This site on an S26 family signal peptidase from Vibrio poses a problem of mixed chemistry. A loop presents greasy side chains among backbone groups and acidic residues, while a nearby helix combines aromatic rings with charges of both signs. A binder must cover the nonpolar surface without leaving polar groups short of partners.

Target sequence: MINANLYKKKCNKNLGFQKPSLAKRLLSGVIVCGIGYLGMNAFKDRYTIMVDYTGYRCLDARFLLVDKYDKSHVPGDIVAIAGEGVPILPDEHRYIKLVAGVEGDVVSFDGEFVTSSTGFNWKAPLSGEYEAAKKKYNLGTEWALKKNEIFLIGDTPHSLDGRVVGPSNPDYIIGKAYVLF

The starting design, a 94-residue helical minibinder: SEPSEFHELFIIKVADSYLRKNGFSPKAVRQVRKNLKEGLKEVREARKKIKDEPAFRKEKFKILKKYIRKGLKQGKGDDSDENVEFLADILMLV

Predicted complex (target, then binder):
Amino acid sequence: MINANLYKKKCNKNLGFQKPSLAKRLLSGVIVCGIGYLGMNAFKDRYTIMVDYTGYRCLDARFLLVDKYDKSHVPGDIVAIAGEGVPILPDEHRYIKLVAGVEGDVVSFDGEFVTSSTGFNWKAPLSGEYEAAKKKYNLGTEWALKKNEIFLIGDTPHSLDGRVVGPSNPDYIIGKAYVLF
Amino acid sequence: SEPSEFHELFIIKVADSYLRKNGFSPKAVRQVRKNLKEGLKEVREARKKIKDEPAFRKEKFKILKKYIRKGLKQGKGDDSDENVEFLADILMLV
């Protein structure tokens, strides 16, 4: 009987079910909240949300997640770029564009399709006003992309992009973009 | 904001960006910006008077060329017909 009480005390001292003290539970809560705060700040530092309007007369829009830590760009990627990198667009604006070609590629535009030496092929017609401008100013229809050149196209017939103004500067890429919805 | 007001501001910003990125002096850029603001007022007045869309677009192009050339001259920039007409055509596209 005395040994049973002694074993009870030893078992109680060796409890695997020791409840956390209030101080341990509060400390755990602070640590979890701190991790959550740091994670939220890290997410906001790396990512941003952008809206891309695909129609000029309606609310046809896409929401995109931009990864600011990933500036990689290959044909078929969607990128966010600062206007500084596009020959004619305003500096204070940010744009969503499709990558049609990169350094070393040959990109062609026939008025309906953008094609490249790497097999990129995209139906991207421009408005009839573009055909008139091309004829008047003898605008290029083929570009051999040099170092620090990227060929970007928009998703509308009224976009001032590579089909009109030629290559852009990839140094101004903000990040790679992913369509959310 | 009104679509026409926002659109006019965008036209001016496109002209600013084009001129800066193509080596025009800050003075030329400022003078073209000032003159384009006046030119866009004249375009609004022409819209009220000209109902035929092809005729209006022809008048708009003429007005844009006039004010771009004036701004380039005042800024001592290259006011050649090639430069004036190209920028005016770009602004017609936007």

All structures and binding outcomes here are computational estimates, and none has been measured. The binder's first helix lies along the target loop around I88 and P90, and its fourth meets the target helix bearing K136 and Y137. Edited positions always belong to the binder.

## Step 1: positions 17, 86 and 93

The edits are S to Q at position 17, F to R at 86 and L to P at 93. The predicted verdict is strongly destabilizing for binding. Originally, S17 hydrogen-bonds to the backbone of target L89, F86 rests on target Y137 and L93 on target E129. The variant has no reliable pose. Proline may disrupt the fourth helix, though any of the edits could contribute.

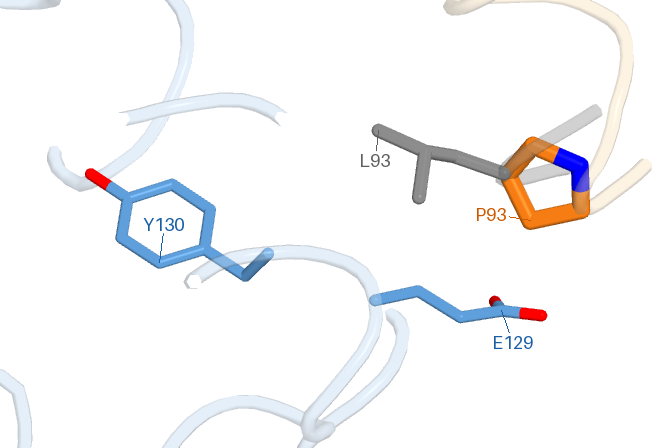
L to P at position 93, laid onto the earlier pose near target E129 and Y130, with the old side chain gray, the new one orange and target residues blue. Each close-up shows one of several predicted models, with close polar atoms joined by dashes; a bond that most other predictions lack is treated as absent in the text.

## Step 2: positions 10, 14 and 93

With F to M at position 10, V to S at 14 and L to F at 93, the variant is expected to lose much affinity. F10 and V14 both cover target P90 in the running best, so thinning that cover while enlarging position 93 may spoil the fit. No convincing complex emerges.

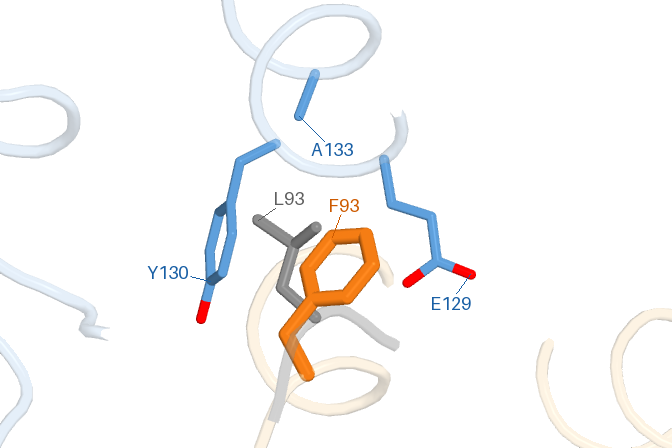
L to F at position 93, near target E129, Y130 and A133.

## Step 3: positions 14 and 31

V to S at position 14 with Q to E at 31, versus the running best, is roughly a predicted tie. The smaller serine only grazes target I88 and P90, and position 31 stays off the interface. Valine's packing on P90 appears dispensable. Neither edit is kept.

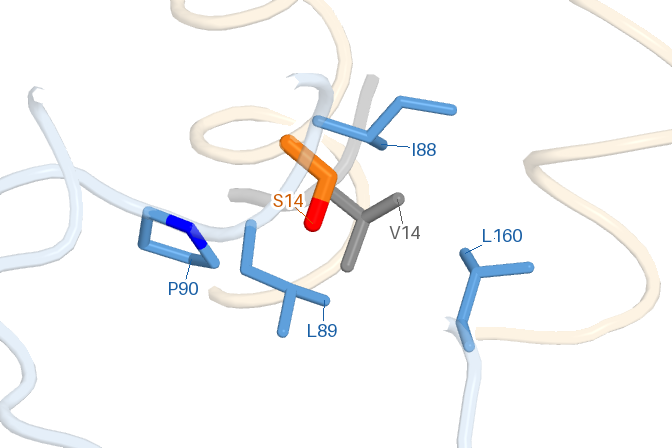
V to S at position 14, near target I88, L89, P90 and L160.

## Step 4: positions 14, 54 and 77

The variant with V to S at position 14, P to K at 54 and G to A at 77 is modelled as a better binder. S14 again only brushes the loop, and the other two positions make no lasting target contact, but binder F10 now also packs against target L89. The distant edits might help through the fold, though neither is tested alone. All three are carried forward.

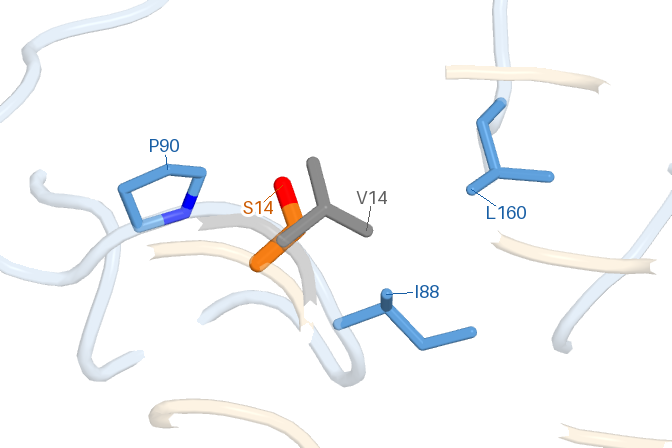
V to S at position 14, near target I88, P90 and L160.

## Step 5: position 21

With K to H at position 21, the computed interaction loses a great deal of strength. K21 hydrogen-bonds to the backbone of target G83, V86 and L89 and forms a salt bridge with target D91. Histidine, shorter and mostly neutral, probably cannot replace that ammonium group, and the pose becomes uncertain.

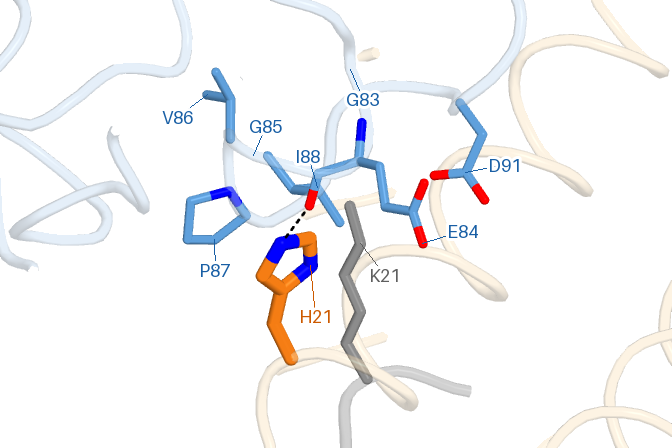
K to H at position 21, near target G83, V86 and D91.

## Step 6: positions 10, 26 and 86

After F to M at position 10, P to K at 26 and F to Y at 86, predicted affinity is lower. F10 spans target L89, P90 and H93, whereas methionine retains only P90. Y86 still packs on target Y137 but loses the backbone hydrogen bond, and binder S17 loses one to target I88. Position 26 is away from the interface. The reduced coverage at position 10 is a plausible cause.

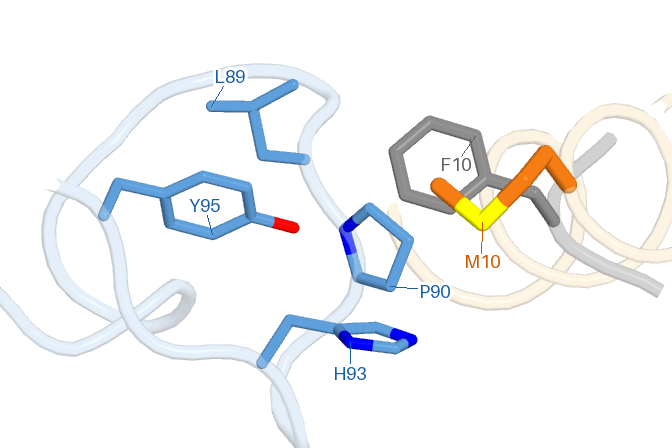
F to M at position 10, near target L89, P90, H93 and Y95.

## Step 7: position 48

The edit is K to R at position 48, and the computed verdict is about neutral. Neither side chain steadily touches the target and the charge is conserved, so the running best stands.

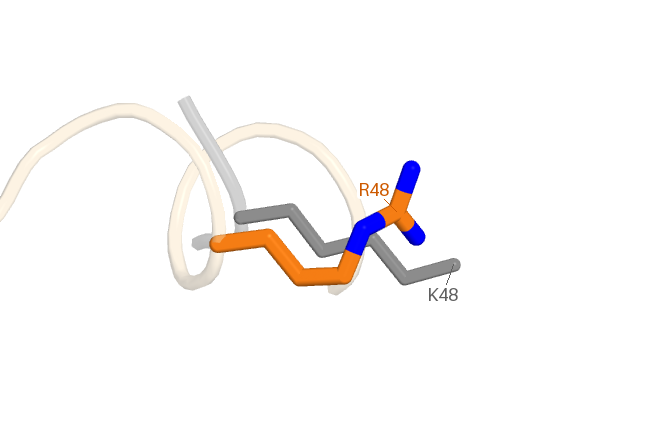
K to R at position 48, with no target residue close enough to draw.

## Step 8: positions 20, 21 and 93

Changing R to N at position 20, K to R at 21 and L to F at 93 is predicted to cost much affinity, leaving no dependable pose. R20 and K21 both pair with target D91. Asparagine removes one charge, and arginine's broad tip may not fit where lysine meets the backbone. The extra bulk at 93 could also matter.

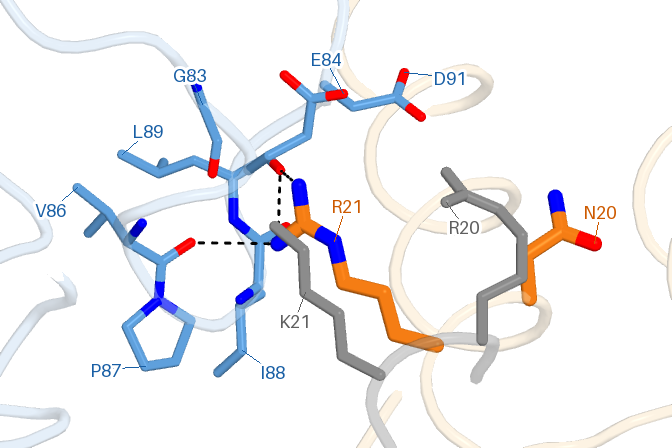
R to N at position 20 and K to R at 21, near target G83, V86, L89 and D91.

## Step 9: position 90

I to M at position 90, versus the running best, gives a large predicted advantage to the variant. Isoleucine touches target I88 and L160; methionine keeps only I88, while binder S17 gains a hydrogen bond to target D91. A flexible, unbranched side chain may let the helices settle better, although the contacts do not fully explain so large a gain. M90 is carried forward.

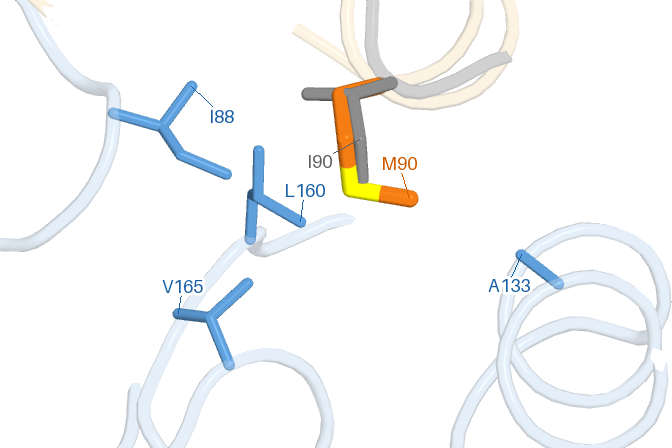
I to M at position 90, near target I88, A133, L160 and V165.

## Step 10: positions 21, 86 and 93

The variant with K to I at position 21, F to M at 86 and L to I at 93 is modelled as a far worse binder, without a trustworthy pose. Isoleucine cannot supply lysine's hydrogen bonds or charge. The other edits remove the ring against target Y137 and reshape the side chain against target E129, Y130 and L160.

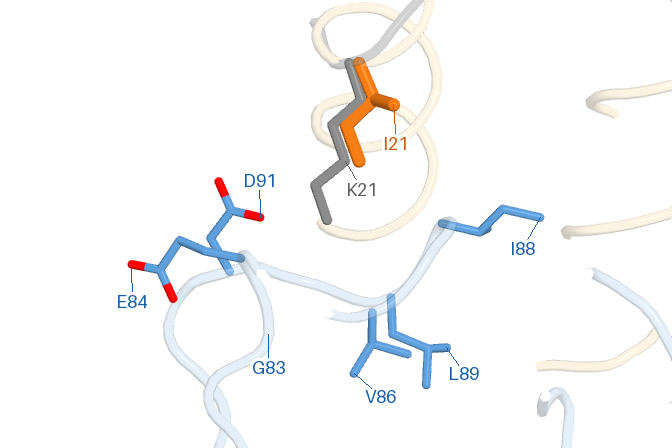
K to I at position 21, laid onto the earlier pose near target G83, V86 and D91.

## Step 11: positions 85, 89 and 93

With E to Y at position 85, D to K at 89 and L to M at 93, the predicted interaction weakens sharply. E85 and D89 both form salt bridges with target K136, and D89 hydrogen-bonds to target Y137. Removing both acids and placing lysine opposite lysine likely contributes, though no firm pose is available to check.

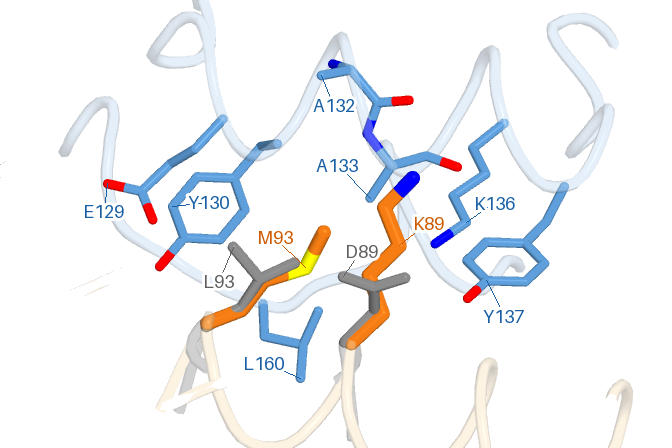
D to K at position 89 and L to M at 93, laid onto the earlier pose near target Y130, K136 and Y137.

## Step 12: positions 10, 61 and 93

After F to Y at position 10, F to Y at 61 and L to W at 93, affinity appears far lower in the prediction. F10 and L93 already lie against the target, while F61 only skims target K136. Every replacement is larger, so crowding could explain the lack of a settled pose.

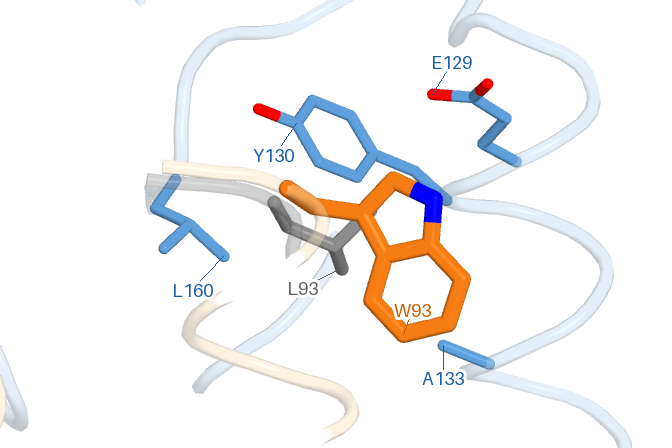
L to W at position 93, near target E129, Y130, A133 and L160.

## Step 13: positions 18, 20 and 85

The edits are Y to I at position 18, R to Y at 20 and E to F at 85. The predicted verdict is strongly destabilizing. I18 still packs on target I88 and F85 keeps the backbone hydrogen bond with target Y137, but the salt bridges from 20 to target D91 and from 85 to target K136 vanish. Binder S17 also releases D91, and binder K21 no longer packs on target E84. Rings seem poor substitutes for these charges.

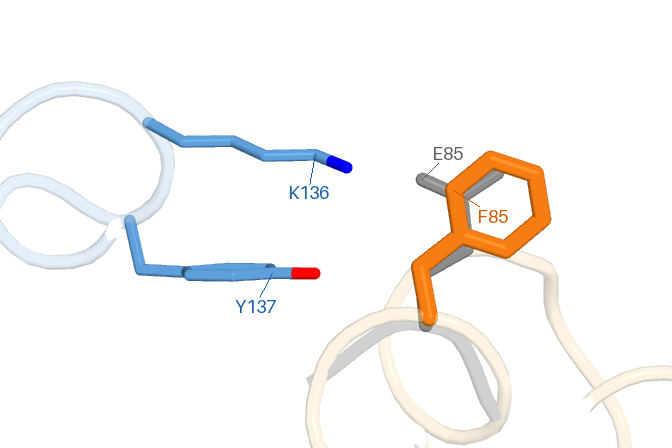
E to F at position 85, near target K136 and Y137.

## Step 14: position 86

The variant with F to Y at position 86 is expected to roughly keep the affinity of the running best. Both residues pack on target Y137 and share its backbone hydrogen bond. This hints that the loss in step 6 came from the other edits, although the background has since changed. F86 stays.

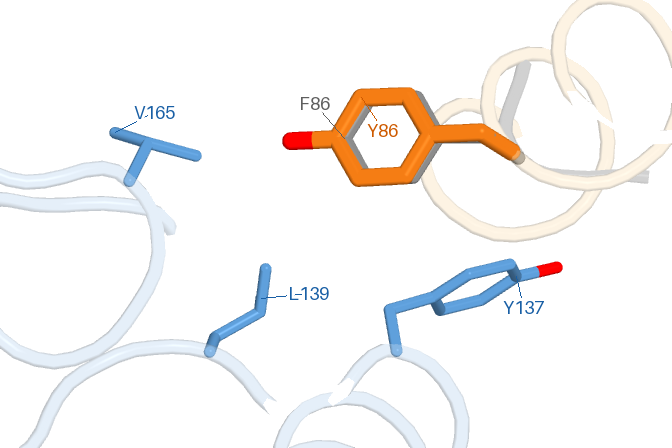
F to Y at position 86, near target Y137, L139 and V165.

## Step 15: positions 13 and 21

K to H at position 13 with K to I at 21 leaves a large predicted advantage with the running best. K13 packs on target P90 and pairs with target E92, while K21 holds the loop backbone. The variant cannot be placed reliably, and step 5 suggests that losing K21 could suffice.

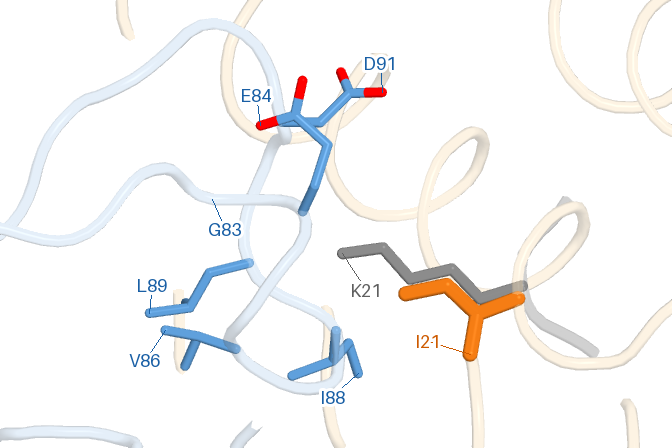
K to I at position 21, near target G83, V86, L89 and D91.

## Step 16: positions 6, 10 and 14

The variant with F to L at position 6, F to H at 10 and S to N at 14 is computed to be a far worse binder, with no clear pose. F6 and S14 touch the target only lightly, but F10 covers target L89, P90 and H93. Added polarity at 10 and 14 may suit this largely greasy patch poorly.

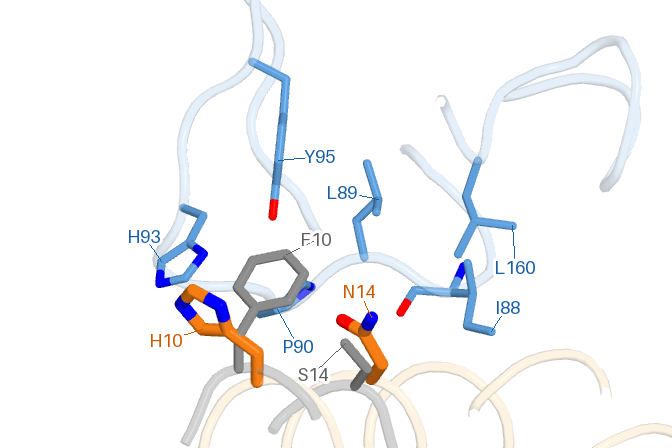
F to H at position 10 and S to N at 14, near target I88, L89, P90 and H93.

## Step 17: positions 21 and 85

With K to I at position 21 and E to Q at 85, the modelled interaction loses much of its strength. I21 makes no lasting contact where lysine bound the loop backbone and target D91. Q85 keeps the backbone hydrogen bond with target Y137 but loses the salt bridge to target K136. Both patches thus lose a charged partner.

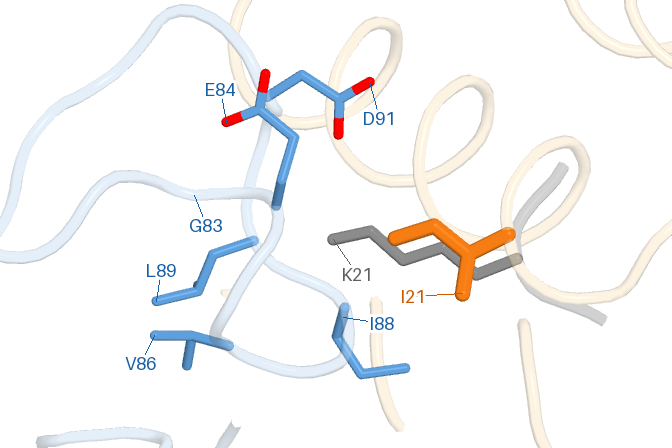
K to I at position 21, near target G83, E84, V86 and D91.

## Step 18: positions 2 and 13

After E to H at position 2 and K to G at 13, predicted affinity is higher. Position 2 has no steady target contact either way. Glycine gives up the salt bridge with target E92 and only grazes target P90, yet binder F10 extends its packing to target Y95. Removing lysine may give that ring room, though the edits are not separated. Both are kept.

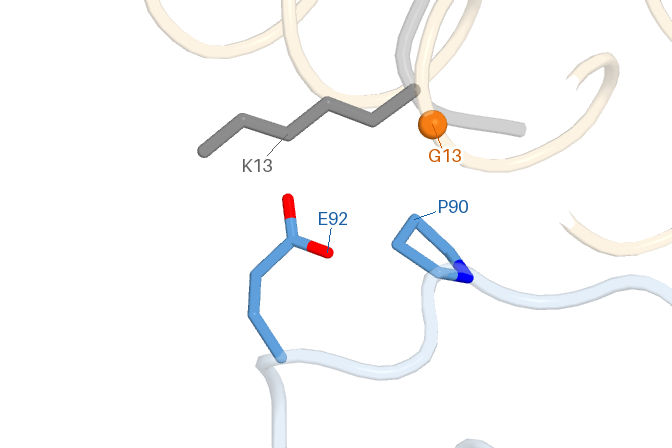
K to G at position 13, near target P90 and E92.

## What this target wants

The best design overall combines the edits of steps 4, 9 and 18, and is predicted to bind far better than the start, with a confidently modelled interface.

Final sequence: SHPSEFHELFIIGSADSYLRKNGFSPKAVRQVRKNLKEGLKEVREARKKIKDEKAFRKEKFKILKKYIRKGLKQGKADDSDENVEFLADMLMLV

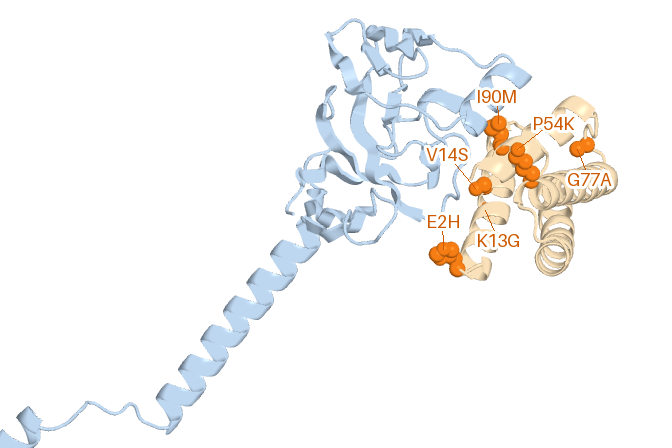
The final complex, with the target pale blue, the binder pale orange and side chains that differ from the start as orange spheres.

At the target loop, the predictions favor lysine at binder position 21, reaching the backbone and target D91, with R20 and S17 alongside. They favor phenylalanine at 10 across target L89, P90, H93 and Y95, flanked by F6 on target H93, while Y18 covers target I88. Positions 13 and 14 can be small.

On the fourth helix, they favor acids at 85 and 89 facing target K136, phenylalanine or tyrosine at 86 against target Y137, and methionine at 90 against target I88, the clearest single improvement. Leucine at 93 covers target Y130 and L160, and binder R57 pairs with nearby target E129.

The predictions argue most directly against replacing K21. They also discourage removing the charges at 20, 85 and 89 or replacing F10 or L93, although those edits were only tried in combination with others.